# Side-chain substitutions in a minibinder against a DUF211 protein

The binder covered a surface formed by a helix, neighbouring strands and their adjoining loops on a DUF211 domain-containing protein from a Candidatus Woesearchaeota archaeon. It was an 82-residue minibinder that faced this surface mainly with its first two helices.

Target: MPKKEKCQKVRLLVLDVLKPHKPNIVEFSQALCKSNGVKNADVMVYHVDEKTESVKVVCEGEDLHFNLIISTIEDYGAVVHSVDRVMIGEKPEALKLHEYEKKEFYR

Starting binder: SYNYESEEEIEELARRLLRLVERVRRDFGDLSLRMIATFLRNATERFRAMRRASRSGKLEGIFERAERYLREIDRRARRAAQ

Predicted complex (target, then binder):
Amino acid sequence: MPKKEKCQKVRLLVLDVLKPHKPNIVEFSQALCKSNGVKNADVMVYHVDEKTESVKVVCEGEDLHFNLIISTIEDYGAVVHSVDRVMIGEKPEALKLHEYEKKEFYR
Amino acid sequence: SYNYESEEEIEELARRLLRLVERVRRDFGDLSLRMIATFLRNATERFRAMRRASRSGKLEGIFERAERYLREIDRRARRAAQ
Repeated sequence: MPKKEKCQKVRLLVLDVLKPHKPNIVEFSQALCKSNGVKNADVMVYHVDEKTESVKVVCEGEDLHFNLIISTIEDYGAVVHSVDRVMIGEKPEALKLHEYEKKEFYR
Repeated sequence: SYNYESEEEIEELARRLLRLVERVRRDFGDLSLRMIATFLRNATERFRAMRRASRSGKLEGIFERAERYLREIDRRARRAAQ
């Protein structure tokens, strides 16, 4: 049972999201961080159109509630374009912040 | 890709998604066609996954209503794109 429970916990979720201009990115990000196992949220706008912003959403936690996170994003008028990365399992000691700094987690 | 922890979770998610479909239908003109197209794809996939995972027939009314509204939204989006 421990092995199965470990492999069911979502630790990191990277989403490509289309959001309206409102709410602004600060309000949107705070809403994500309030919910569903999310301990940290990192949201970056990488493209802006007349009505939309394309954002990369990174959610980190010990047991992310995938389906409820998607629903929360949608409650704010946004839609998930793609799920770009998922990390499942235990919080590994070997995955230190400097490894994420070389990728996209903090930058 | 969607794993559900319980029938109660499926019901909660289905009702929330149906309310969103109703909001998109109501507020269609305020959304970009790109967002509507992405929404239609995602909502269709999610309702199909929930329908497959549900072990109860009591949610079928939700799924049928969702299909009808999604078809309406799709027709409006195609007309607006012409």

All structures and changes in binding described here were computed, not measured. Each design was made from the best so far, the incumbent, and compared with it. Substitutions always refer to the binder.

## L13Y/L20H/R46Y

Predicted binding after L13Y/L20H/R46Y was weaker. The two leucines in helix 1 had rested against target N67 and E74, while R46 in helix 2 had hydrogen-bonded to target S71 and formed a salt bridge with E74. With rings at all three positions, the binder could not be placed reliably, and no single substitution could be blamed.

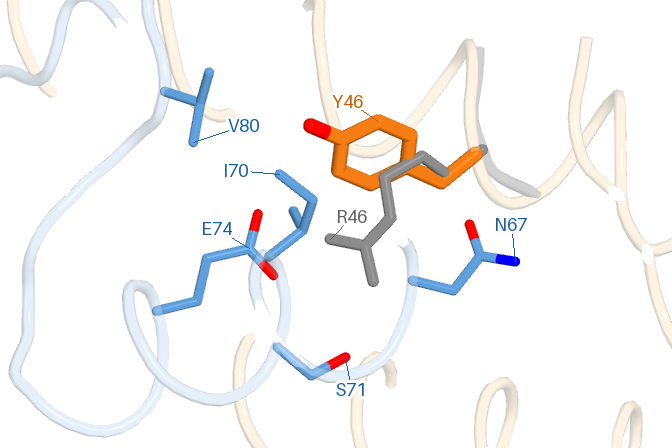
R46Y overlaid on the incumbent's pose near target S71 and E74, with the old side chain gray, the new one orange and target residues blue. In every panel, a dashed line is a polar contact in that particular model; the text goes by what most predictions agree on, which may be fewer bonds.

## R16F

Edited by R16F, the binder was predicted to bind far less strongly. R16, in helix 1, had lain against target S71 and formed a salt bridge with D75. Phenylalanine offers an aspartate neither charge nor hydrogen bonds, which probably explained why no dependable pose emerged.

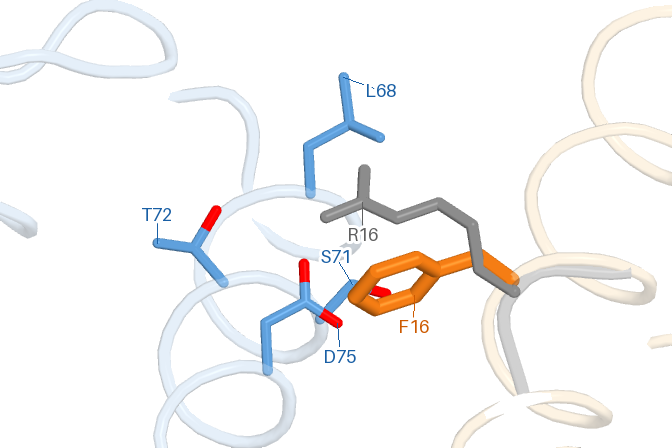
R16F overlaid on the incumbent's pose near target S71 and D75.

## R16Y/S32Y/F39H

With R16Y/S32Y/F39H, modelled recognition of the target deteriorated sharply, leaving the pose uncertain. Binder S32, in a loop, had touched target K51, and F39, in helix 2, had met target V79. Losing R16 again could have sufficed, although the other substitutions may have contributed.

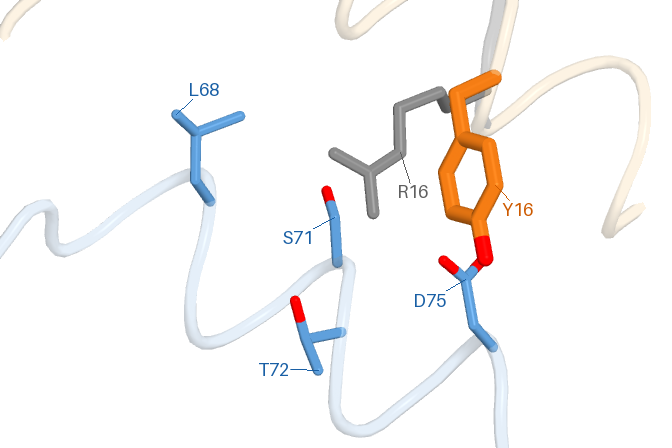
R16Y overlaid on the incumbent's pose near target S71 and D75.

## T38V

Once T38V was made, the binder was expected to grip the target more tightly. In helix 2, threonine had contacted target V79, whereas valine reached H81 as well. Valine keeps threonine's branched shape but exchanges its hydroxyl for a methyl, which plausibly suited this greasy strand surface. Binder R41 also gained a hydrogen bond to the target's H81 backbone, while R46 lost its bond to S71. This design became the incumbent.

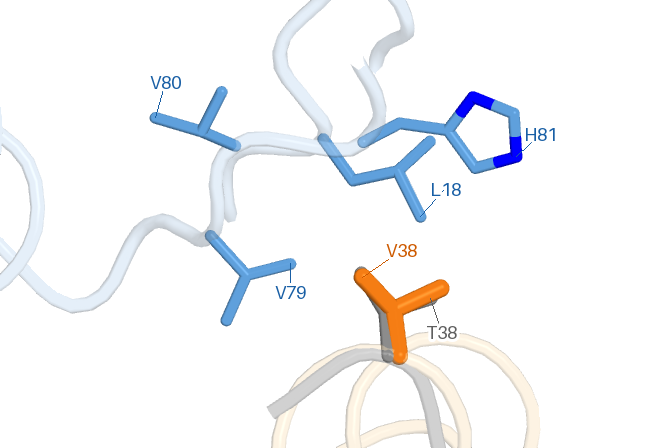
T38V beside target L18, V79 and H81.

## G29S

G29S, in helix 1, left predicted binding essentially as it was. Glycine had made no persistent contact, while serine formed a backbone hydrogen bond to target K51. Binder N3 made another to target N67. These additions brought no evident benefit, and glycine stayed.

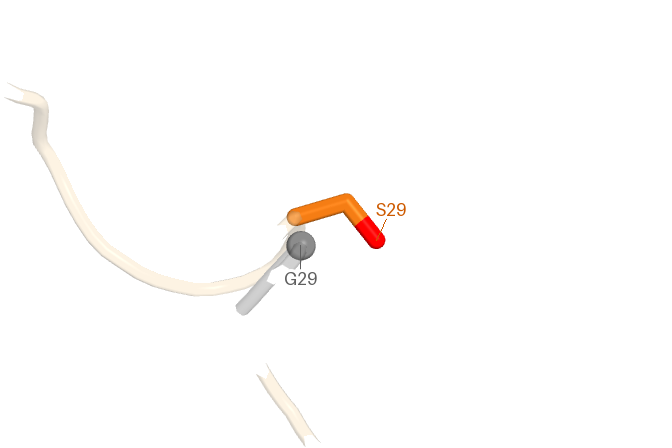
G29S, with no target residue close enough to be drawn.

## E12R

When E12R was introduced into the incumbent, computed binding held roughly steady. Neither residue at this helix 1 position kept contact with the target, so the reversed charge apparently had no partner to act on. The substitution was set aside.

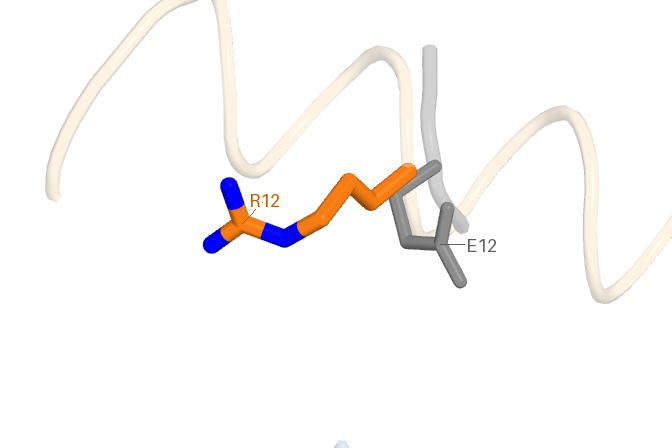
E12R, with no target residue near enough to be shown.

## G29F/M35V/F39L

Predicted binding after G29F/M35V/F39L was about the same. Binder F29 only grazed target K51. In helix 2, M35 had reached target L18 and T52, but the shorter valine met V79 instead. L39 also settled against V79, which F39 had only brushed in the incumbent. Gains and losses may have cancelled, and the incumbent stood.

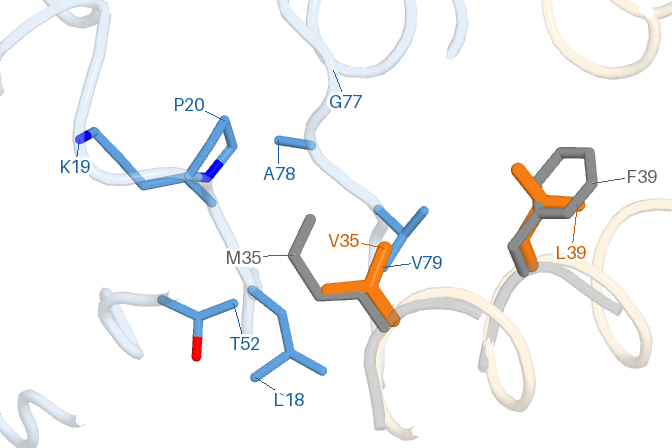
M35V and F39L near target L18, T52 and V79.

## R46K

Edited by R46K, the binder was expected to bind about as strongly. Lysine preserved the salt bridge to target E74, suggesting that either positive side chain could serve here. New contacts from binder N3 to target N67 and from binder E5 to target K4 brought no net gain. Arginine was retained.

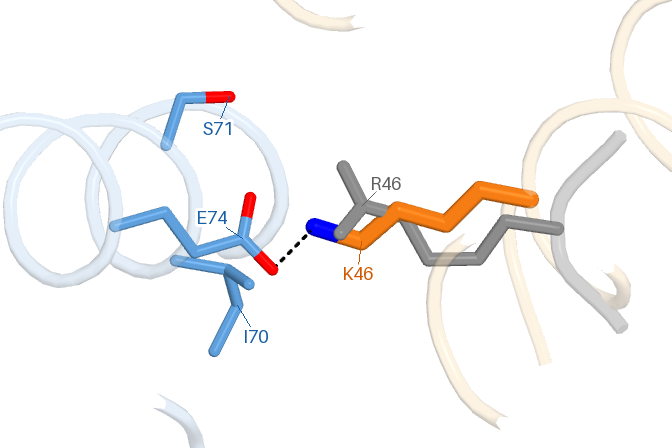
R46K near target I70, S71 and E74.

## R16W

With R16W, modelled recognition deteriorated severely. Tryptophan could not reproduce arginine's salt bridge to target D75, and no credible pose remained. As with phenylalanine, the cause may have been lost charge, a rigid ring fitting poorly beside target S71, or both.

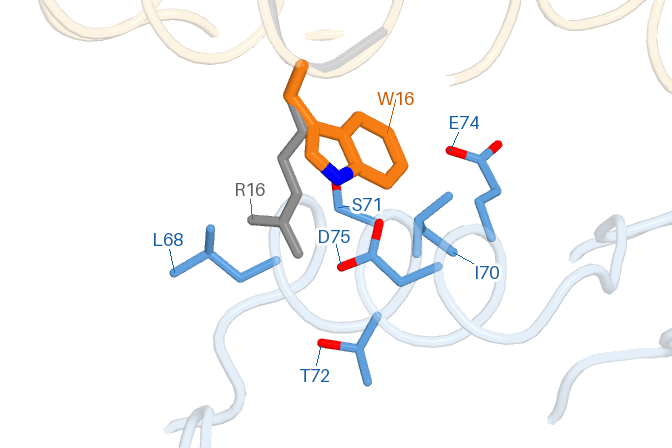
R16W overlaid on the incumbent's pose near target S71 and D75.

## R16H/M35T/R46H

Once R16H/M35T/R46H was made, the predicted grip was far looser, and the binder's position was unresolved. Histidine is short and mostly uncharged at neutral pH, so it was a poor prospect for either salt bridge, to target D75 or E74. Threonine also lacked the length with which methionine had reached target L18 and T52. The individual costs could not be separated.

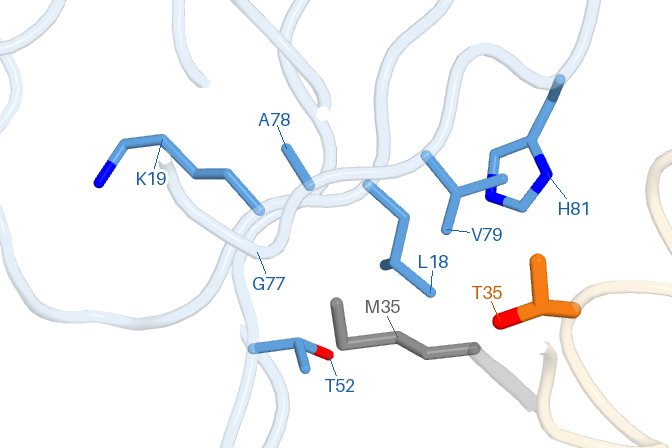
M35T near target L18, T52 and V79.

## N3G

N3G left computed binding much as it was. This loop position near the binder's amino terminus made only glancing contact with target N67, before and after. Its side chain seemed dispensable, but the substitution was not adopted.

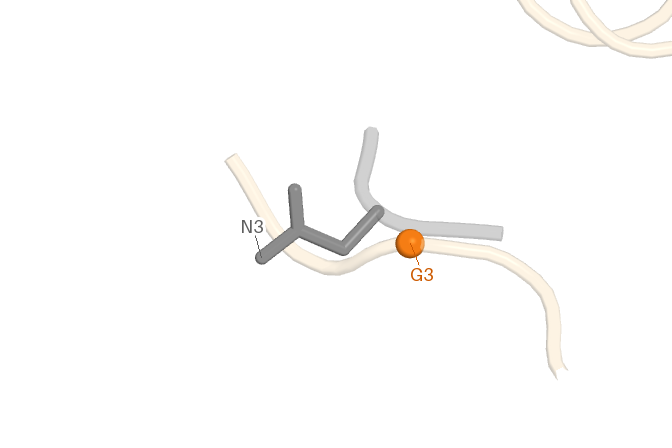
N3G, with no target residue within drawing distance.

## R41K

When R41K was introduced, predicted binding held about level. Arginine, in helix 2, had hydrogen-bonded to the backbone of target H81, whereas lysine made no lasting contact. That bond therefore appeared to contribute little. The incumbent was unchanged.

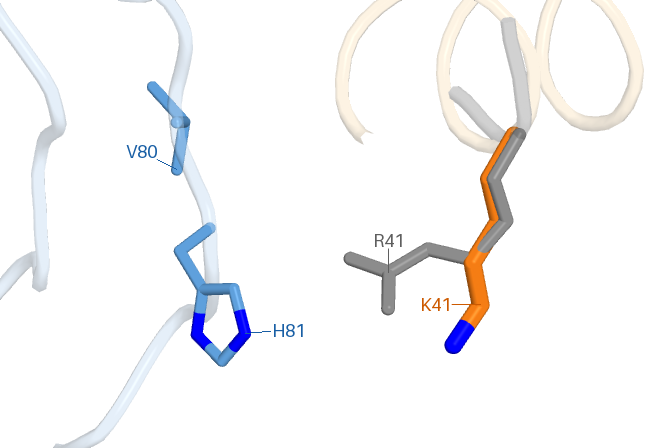
R41K near target V80 and H81.

## E12R/M35Y/A49F

Predicted binding after E12R/M35Y/A49F was far stronger. Binder Y35 kept methionine's contacts with target L18 and T52, spread across G77, A78 and V79, and hydrogen-bonded to the G77 backbone. A broad ring tipped with a hydroxyl suits such a mixture of nonpolar surface and exposed backbone. Binder L20 and R23 also closed against target G77, while R23 gave up a bond to the E74 backbone and binder S32 left K51.

Neither R12 nor F49, in helix 2, steadily touched the target, and E12R alone had been neutral. M35Y was thus the likeliest cause, although it was never tested alone. All three substitutions passed into the new incumbent.

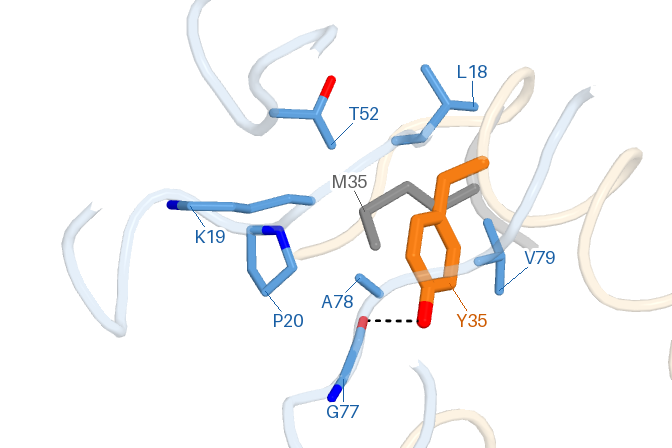
M35Y among target L18, T52, G77, A78 and V79.

## R23T

Edited by R23T, the binder was predicted to bind far less strongly. The long arginine had stretched from helix 1 to target G77. Threonine lost that contact, and binder L20 also parted from G77. A new hydrogen bond from binder R16 to the target's S71 backbone did not compensate. Reach to this loop seemed important, although charge might also have mattered.

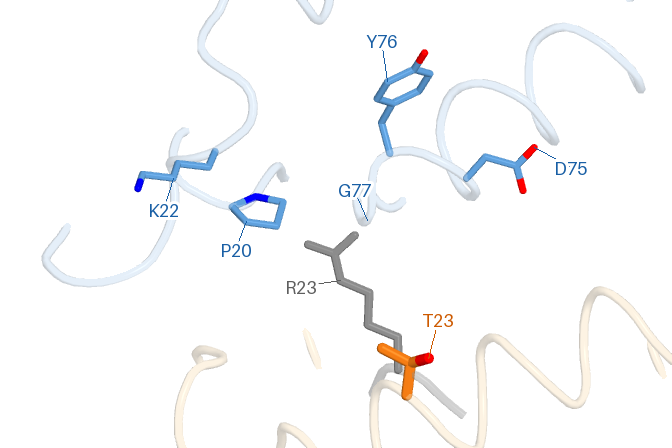
R23T near target D75, Y76 and G77.

## Y4S/Y35W/N42Y

With Y4S/Y35W/N42Y, modelled recognition deteriorated greatly, and no trustworthy pose was found. Binder Y4, in a loop, had only skimmed target N67. The likelier losses lay in helix 2, where Y35 and N42 had hydrogen-bonded to the backbone of target G77 and V80, respectively. Their bulkier replacements may have disrupted those bonds, but neither was tested separately.

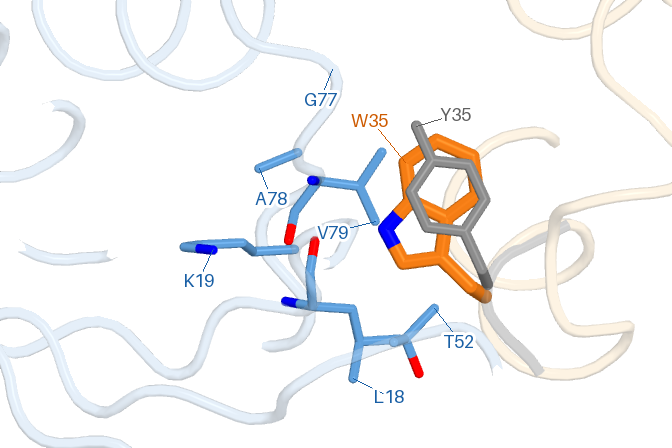
Y35W overlaid on the incumbent's pose near target L18, G77 and V79.

## D30T/L31Y/N42L

Once D30T/L31Y/N42L was made, the expected grip was far looser. Binder positions 30 and 31, where helix 1 gives way to a loop, remained marginal to target K51, with Y31 also brushing G77. Binder L42 leaned against target H81 but, lacking an amide, lost asparagine's bond to the V80 backbone. Binder R41 lost its bond to H81 too, and gains by N3 and L13 at target N67 did not make up the difference. N42L was the leading suspect, though not a proven cause.

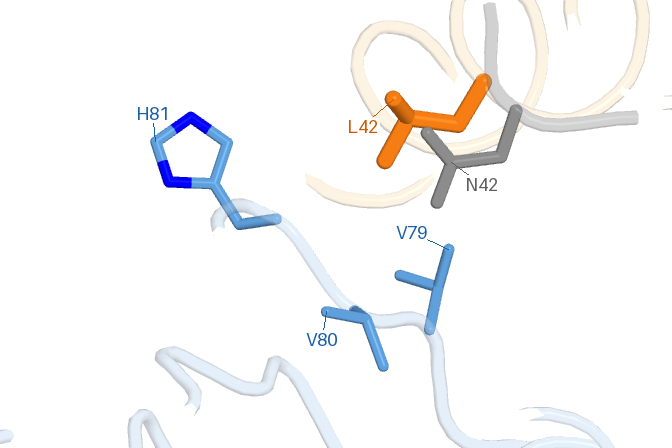
N42L beside target V79, V80 and H81.

## The final design and the target's preferences

The best design carried E12R/M35Y/T38V/A49F. It had a confidently modelled interface and was predicted to bind far more strongly than the starting binder.

Final binder: SYNYESEEEIERLARRLLRLVERVRRDFGDLSLRYIAVFLRNATERFRFMRRASRSGKLEGIFERAERYLREIDRRARRAAQ

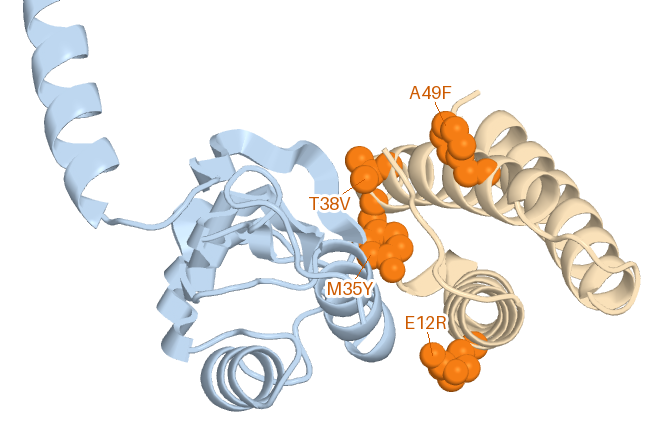
The whole final complex, with the target pale blue, the binder pale orange and side chains that differ from the start as orange spheres.

At the target's acidic helix, the predictions favored arginine at binder position 16, facing D75, and either arginine or lysine at 46, facing E74. At the target's G77 loop, they favored the long arginine at 23, with L20 alongside. Over target L18 and V79, they favored nonpolar packing from valine at 38, accompanied by F39, and probably tyrosine at 35, which also bonded to the G77 backbone. Asparagine at 42 appeared suited to the backbone of target V80.

The substitutions tried at binder positions 3, 12, 29 and 41 offered little on their own. The predictions argued most clearly against aromatic rings at 16 and shortening 23 to threonine, and more tentatively against giving up the backbone hydrogen bonds made by Y35 and N42.